The target was the flagellar secretion chaperone FliS from Eubacteriales.

Target sequence: MIAKDPYKSYQQNAVLSAAPEELTTMLYQRLVKDLKLARESVEKKDIEAAHRCITHAQDIIAHLLDTLDTSYEVGQNLQLMYDYMNRRLVEANIKKDPEILREIAGYAAELRDTWVQAVKQVKTGVAAGS

Starting nanobody binder, numbered sequentially along the chain: QVQLQESGGGLVQAGGSLRLSCAASGSSGVIDRMGWYRQAPGKQRELVAAITNGGSTKYANSVKGRFTISRDNAANTVYLQMNSLKPEDTAVYYCNVKELSPDLVLTDYWGQGTQVTVSS

In silico complex, binder last:
């Protein structure tokens, strides 16, 4: 089956075949991308694009929060971080503040890197916390 | 476009049991989160239980120990086993499904709701 853009078809197939932990990795990657694009959009005064990117980033954070297991201390700490990121993004969207977007993109990249390392440890058979 | 088919509601006496089901069809992406919300007259809609594609569950405090959520990923169907029902559980129960598109866009779909009535 060939889509009209082979690169896009490859990406779509990866999503459709991804394990749950791989989907989470893809969501973190997209979160970082959205926040960087939101900052760029604010800087070039493209307010509509900034709003779309921030809103989608908030959708991703809300989803990650909704699927979080808070029975563990790590999950409770993640809940606090997601809540903080969401509150800051509300402010960033109201004020169109690129410095808030830079701050939150940094946290998203750290969460992505931490998640990727945890998945790697599980796949190599080393016991790791999620 | 995701379509939801709900079943299993009805009238039951306090202490009884009901099992709700909700089948999702028509997805072009991944059905990531499935669950149930409820709304009693004059109250806001509240989460009852949810389950992810990977099997993680979340429950409202008021139903823990009495309700069990499960899903059949092959059938894209979520179930809510409701035991030890109380009159306070009387509400319209709405199936909720979150689809993650291949382009990583999240979309919520809602069922039409099924009435659960628990008589004392």
């Amino acid at each position: 089956m060939i889509a009209k853009d082979p690169y896009k078809s490859y990406q779509q197939n990866a999503v459709l075949s991804a394990a749950p932990e791989e989907l989470t990795t893809m969501l973190y990657q997209r979160l970082v991308k959205d926040l960087k694009l939101a900052r760029e959009s604010v800087e070039k005064k493209d307010i509509e694009a900034a709003h779309r990117c921030i809103t989608h980033a908030q959708d991703i954070i809300a989803h990650l929060l909704d699927t979080l297991d808070t029975s563990y201390e790590v999950g409770q700490n993640l809940q606090l971080m997601y809540d903080y990121m969401n509150r800051r993004l509300v402010e960033a969207n109201i004020k169109k503040d690129p410095e808030i977007l830079r701050e939150i993109a940094g946290y998203a990249a750290e969460l992505r890197d931490t998640w990727v390392q945890a998945v790697k440890q599980v796949k190599t058979g080393v016991a790791a916390g999620s | 476009q995701v379509q939801l088919q709900e079943s299993g509601g009805g009238l039951v006496q306090a202490g009884g049991s009901l099992r709700l089901s909700c089948a999702a069809s028509g997805s072009s992406g991944v059905i990531d989160r499935m669950g149930w919300y409820r709304q009693a007259p004059g109250k806001q809609r509240e989460l009852v239980a949810a389950i992810t594609n990977g099997g993680s569950t979340k429950y409202a405090n008021s139903v823990k120990g009495r309700f069990t959520i499960s899903r059949d990923n092959a059938a894209n169907t979520v179930y809510l086993q409701m035991n030890s029902l109380k009159p306070e559980d009387t509400a319209v129960y709405y199936c909720n499904v979150k689809e993650l598109s291949p382009d990583l866009v999240l979309t919520d779909y809602w069922g039409q709701g099924t009435q659960v009535t628990v008589s004392s």

All structures and binding changes described here were predicted by a computational model, not observed in experiments.

The first candidate was V105H, in the binder's CDR3. Predicted verdict: a gain. Val105 had only grazed the target's His56, whereas histidine packed against it and formed a hydrogen bond. A longer, polar side chain apparently suited this neighbor, and the candidate became the running best.

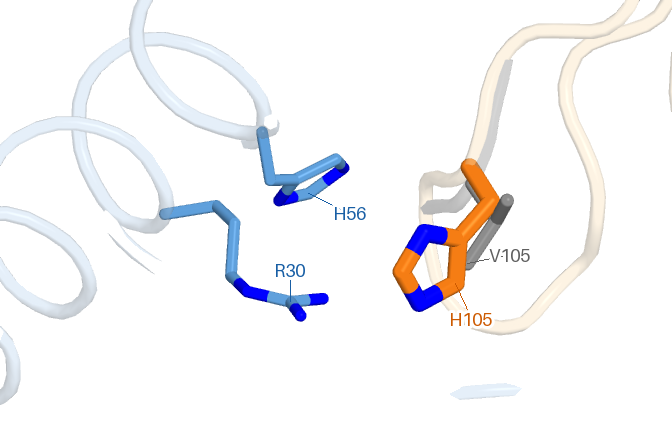
V105H near target Arg30 and His56, with the old side chain gray, the new one orange and target residues blue. Only one of the repeated predictions is pictured each time, with dashes for its possible hydrogen bonds; the text goes by what most predictions agree on, which may be fewer bonds.

D32Y, in CDR1, disfavored binding in the model and was dropped. Asp32 had both packed against and hydrogen-bonded to the target's His63. Tyrosine kept the packing and reached the target's Thr67, but lost the bond, which was probably worth more than the added surface.

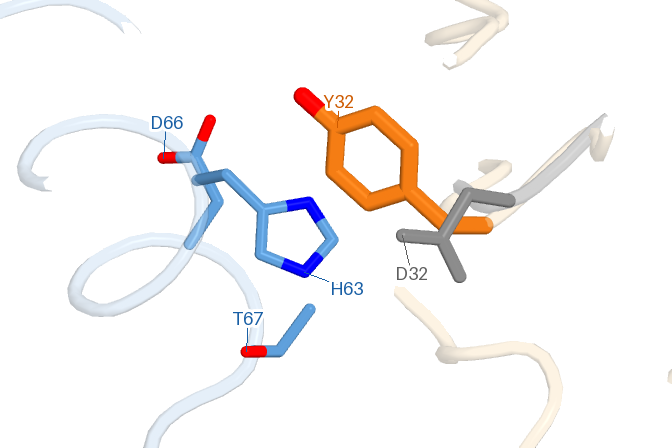
D32Y with target His63, Asp66 and Thr67.

Together, R33I in CDR1 and P102L and D103L in CDR3 were expected to weaken binding greatly and were rejected. Arg33 had rested on the target's Asp66, Pro102 on its Gln12 and Leu16, and Asp103 had hydrogen-bonded to its Gln12 and Arg30. No reliable bound structure emerged, so the damage could not be traced to one change.

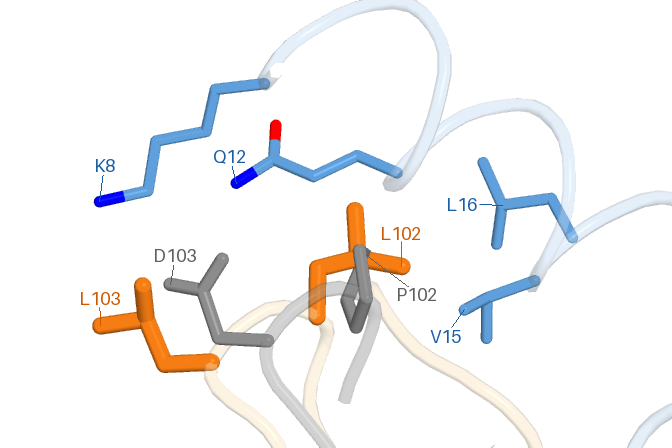
P102L and D103L laid onto the earlier design's pose, with target Lys8, Gln12, Val15 and Leu16.

With L100I, in CDR3, the binder's predicted hold on the target became tighter. Leu100 had lain against the target's Leu27, while isoleucine reached its Leu23 and His63. Branching nearer the backbone seemed to fit this largely hydrophobic patch better. The change joined V105H in the running best.

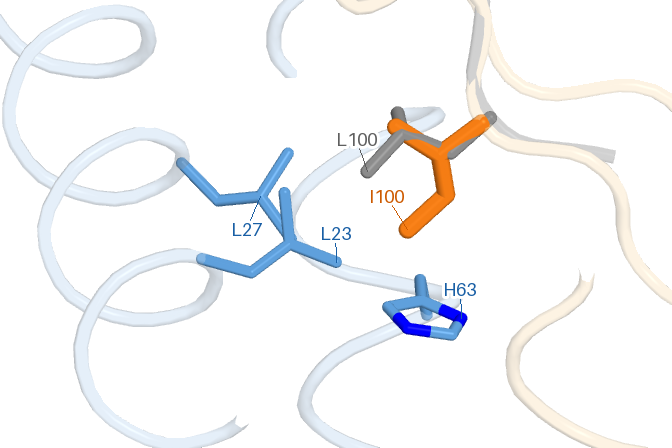
L100I with target Leu23, Leu27 and His63.

The next candidate combined G29Y, K58V and H105A, one in each CDR. Predicted verdict: a large loss. Tyr29 gained packing on the target's Leu16, but Val58 could not make the lysine's hydrogen bonds to the target backbone at Asp66 and Leu68, and Ala105 gave up the bond to its His56. Either loss could have contributed, and none of the changes was kept.

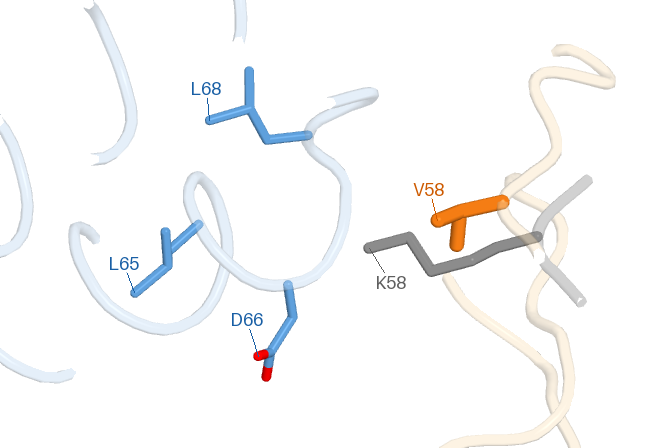
K58V with target Leu65, Asp66 and Leu68.

The combination of R33Y in CDR1, N53R in CDR2 and D108S in CDR3 favored binding in the model. Tyr33 covered the target's Thr67 as well as Asp66, which arginine had already touched. Asn53 had scarcely reached the target's Pro20, whereas Arg53 packed on it and hydrogen-bonded to the backbone of Ala18. Position 108 made no lasting contact either way. All three entered the running best, with their separate shares unresolved.

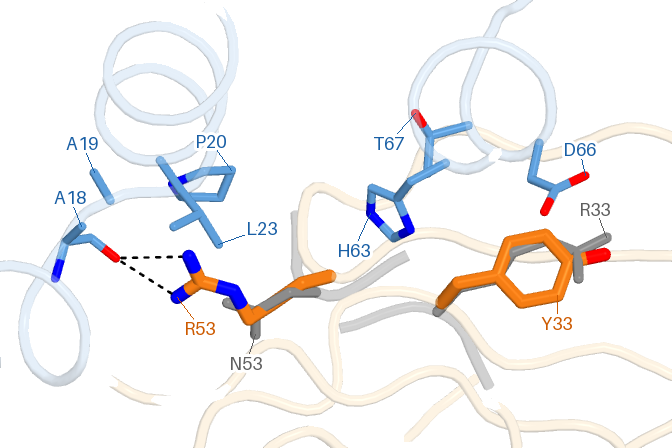
R33Y and N53R with target Ala18, Ala19, Pro20, Leu23, His63, Asp66 and Thr67.

R53Y was expected to weaken binding and was set aside. The ring still lay against the target's Pro20, but the hydrogen bond to its Ala18 disappeared. Arginine's flexible chain and hydrogen-donating tip seemed better placed to serve both contacts.

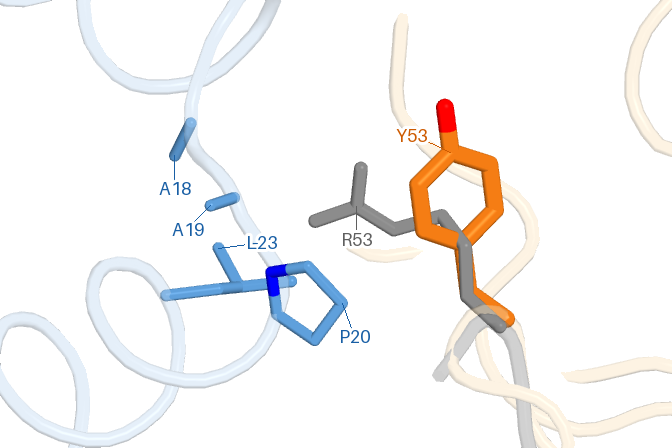
R53Y with target Ala18, Ala19, Pro20 and Leu23.

With T52S in CDR2 plus I100E and L104T in CDR3, the predicted hold became much looser. Thr52 had packed on the target's Thr67, Ile100 on its Leu23, Leu27 and His63, and Leu104 on its Val15 and Arg30. Putting charged or polar groups on nonpolar surface was plausibly costly, but the model found no dependable pose to confirm this. The running best stood.

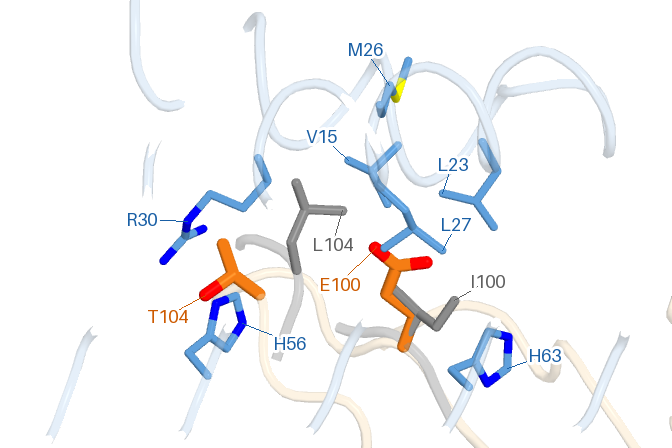
L104T and I100E laid onto the earlier design's pose, with target Val15, Leu23, Met26, Leu27, Arg30, His56 and His63.

For D103Q, the predicted verdict was neutral, and aspartate stayed. Both residues hydrogen-bonded to the target's Arg30 through their own backbone, a contact that a new side chain could leave intact.

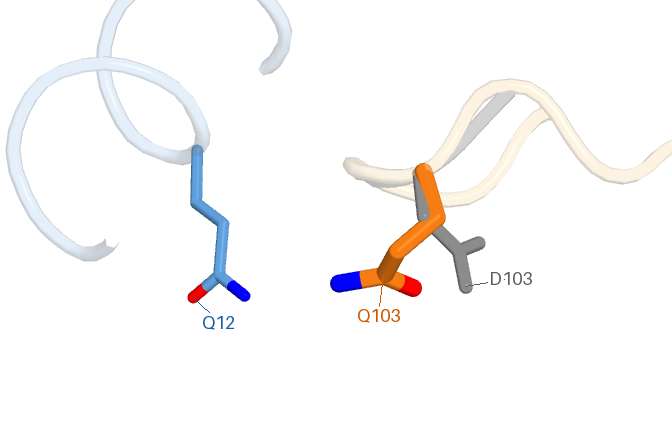
D103Q with target Gln12.

The reversion I100L strongly disfavored binding in the model, so isoleucine remained. Leucine touched the target's Val15, Leu23 and Leu27 but lost His63. Elsewhere, despite some new contacts, the binder's Tyr33 and Arg53 lost their packing on the target's Thr67 and Pro20. The shape at position 100 may therefore have influenced how the other loops sat.

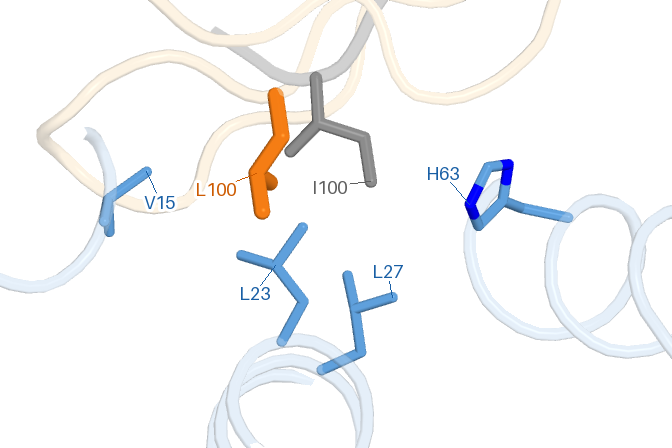
I100L with target Val15, Leu23, Leu27 and His63.

D103N was expected to leave binding about as it was and was not adopted. The binder's backbone bond to the target's Arg30 again survived, suggesting that a negative charge here mattered little.

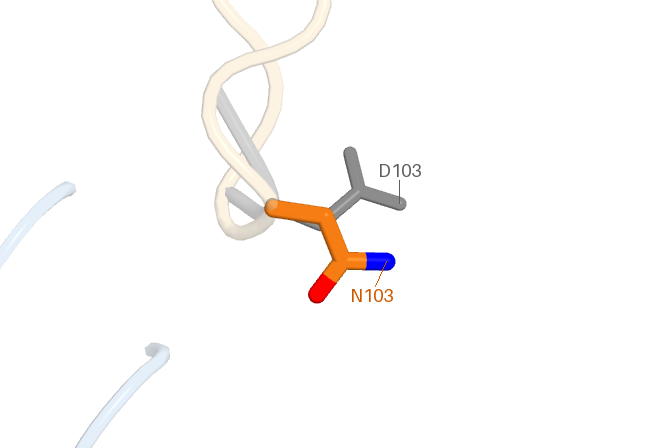
D103N, with no target residue close enough to be drawn.

R53M loosened the predicted hold and was discarded. Methionine, long and flexible like arginine, preserved the packing on the target's Pro20 but had no donor for the Ala18 backbone. Length alone was apparently insufficient.

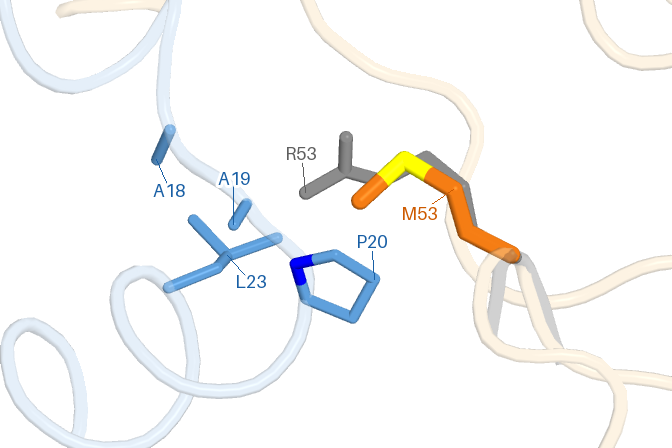
R53M with target Ala18, Ala19, Pro20 and Leu23.

For L104G, the predicted verdict was a large loss, and leucine was retained. It had packed on the target's Val15 and Arg30 while its backbone hydrogen-bonded to His56. Glycine only skimmed this surface, and the binder's Arg53 also lost both its contacts. Removing the side chain probably left a gap and made CDR3 more flexible.

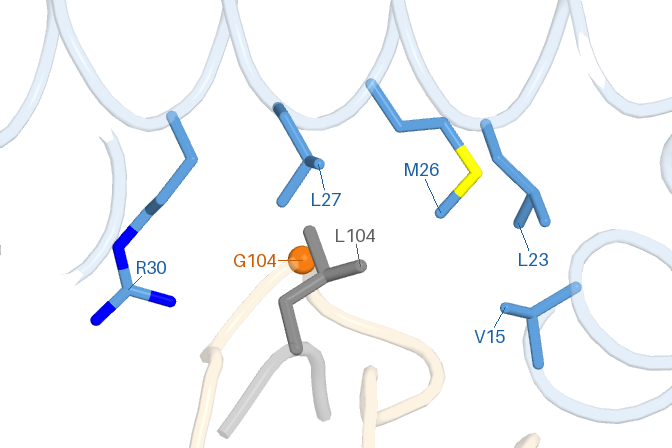
L104G with target Val15, Leu23, Met26, Leu27 and Arg30.

L106M, in CDR3, had a neutral influence on modelled binding and was not carried forward. Methionine kept leucine's packing on the target's Asp59, Ile60 and His63 and added Leu27. The site seemed to accept either nonpolar chain, with no evident reward for the extra reach.

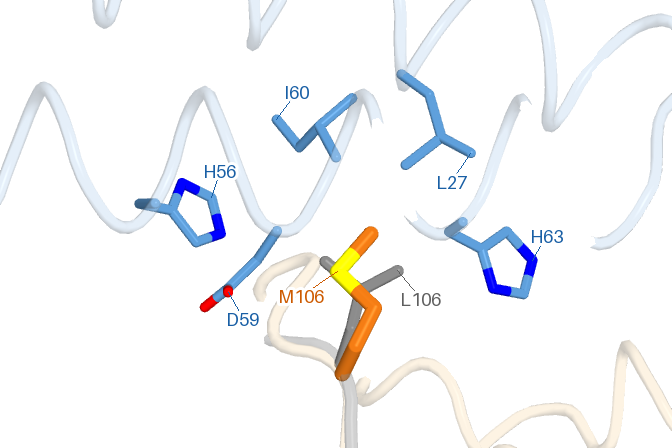
L106M with target Leu27, His56, Asp59, Ile60 and His63.

Y33E, R53S and P102A together were expected to weaken binding greatly and were rejected. Ala102 kept proline's contacts with the target's Gln12 and Leu16, but Ser53 lost the bond to its Ala18 and most of the contact with Pro20. Glu33 retained the target's Thr67 but left Asp66, and the binder's Lys98 lost its salt bridge to that aspartate. Charge repulsion may have contributed, although the changes were not separated.

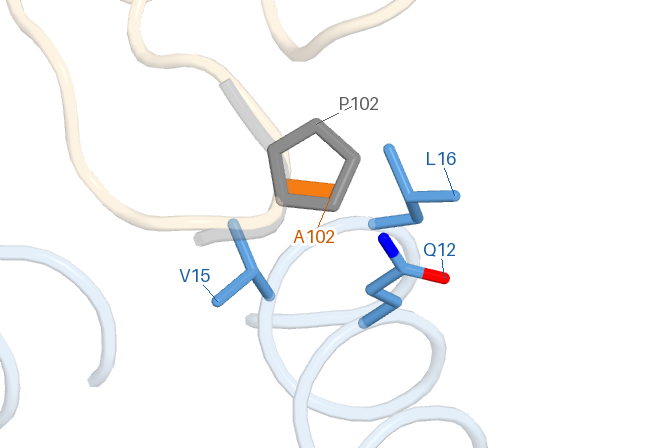
P102A with target Gln12, Val15 and Leu16.

R53V made the predicted hold much looser, so arginine stayed. Valine touched the target's Pro20 but, like tyrosine and methionine, made no bond to Ala18. The remaining contacts did not explain why it fared worse than those two.

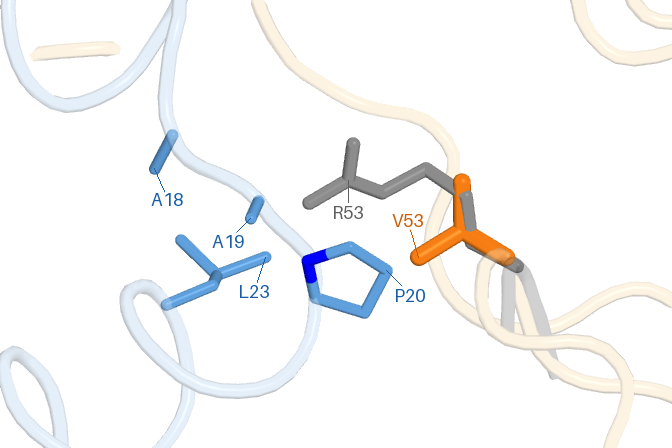
R53V with target Ala18, Ala19, Pro20 and Leu23.

For K98D, in CDR3, the predicted verdict was a large loss, and the change was dropped. Lys98 had formed a salt bridge with the target's Asp66. Aspartate gained packing and a hydrogen bond with the target's His63 but placed a like charge beside Asp66. Trading attraction for repulsion probably outweighed the new contacts.

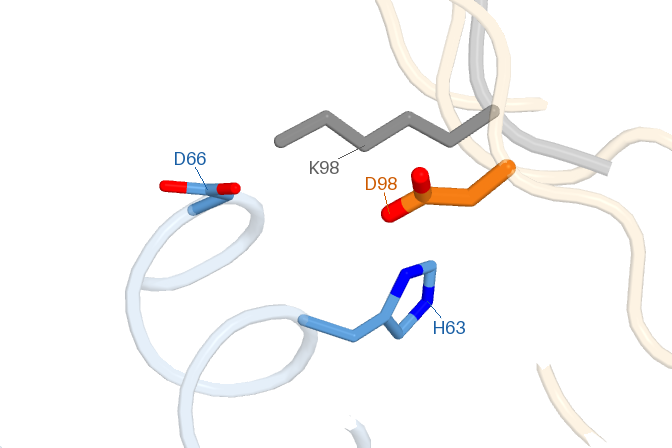
K98D with target His63 and Asp66.

G54I, in CDR2, disfavored binding in the model and was not kept. Isoleucine packed on the target's Pro20, which glycine had only brushed, but the binder's neighboring Arg53 lost its bond to Ala18. The bulky, branched residue may have disturbed the loop shape that positioned the arginine.

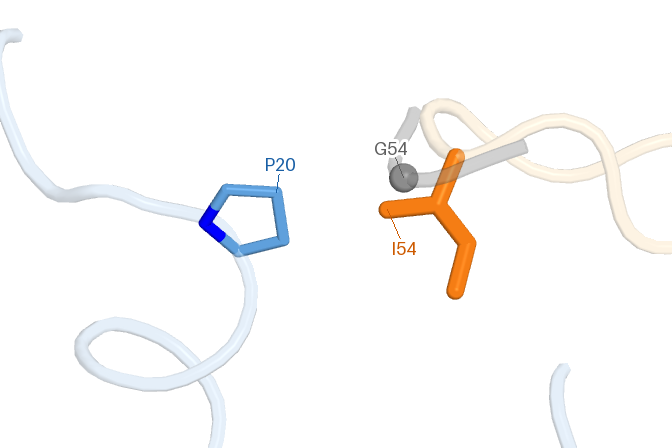
G54I with target Pro20.

The best design overall carried R33Y, N53R, L100I, V105H and D108S. It was predicted to bind far better than the starting nanobody, with a confidently modelled interface.

Final sequence: QVQLQESGGGLVQAGGSLRLSCAASGSSGVIDYMGWYRQAPGKQRELVAAITRGGSTKYANSVKGRFTISRDNAANTVYLQMNSLKPEDTAVYYCNVKEISPDLHLTSYWGQGTQVTVSS

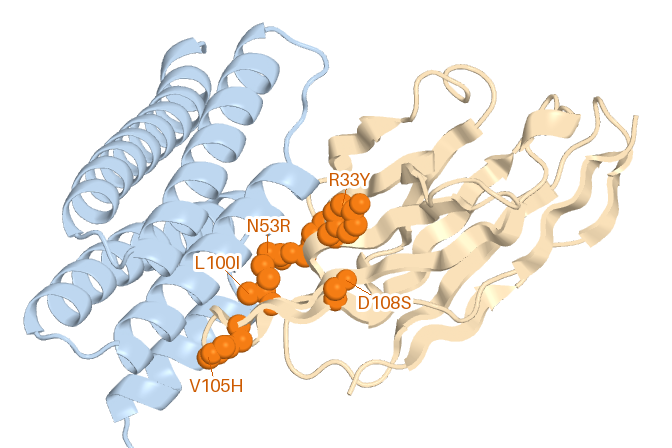
The final complex, with the target pale blue, the binder pale orange and side chains that differ from the start as orange spheres.

Against this target, the predictions favored a well-fitted nonpolar core in the binder's CDR3. Position 100 preferred isoleucine to leucine against the target's Leu23, Leu27 and His63. Leu104 supplied bulk against the target's Val15 and Arg30, while position 106 accepted leucine or methionine against its Asp59, Ile60 and His63. Binder position 103 worked through its backbone and tolerated aspartate, asparagine or glutamine. Histidine was preferred to valine at 105, although its contact with the target's His56 came and went between models.

Around that core, the predictions favored specific polar partners on the binder: Asp32 for the target's His63, positively charged Lys98 for its Asp66, and Arg53 for its Ala18 backbone and Pro20. The binder's Tyr33, over the target's Asp66 and Thr67, and Lys58, bonded to the nearby target backbone, also belonged to the favored interface, though neither was tested alone. The changes to avoid were a negative charge at 98, loss of the side chain at 104, isoleucine in place of Gly54, and replacements at 32 or 53 that kept packing but surrendered a hydrogen bond.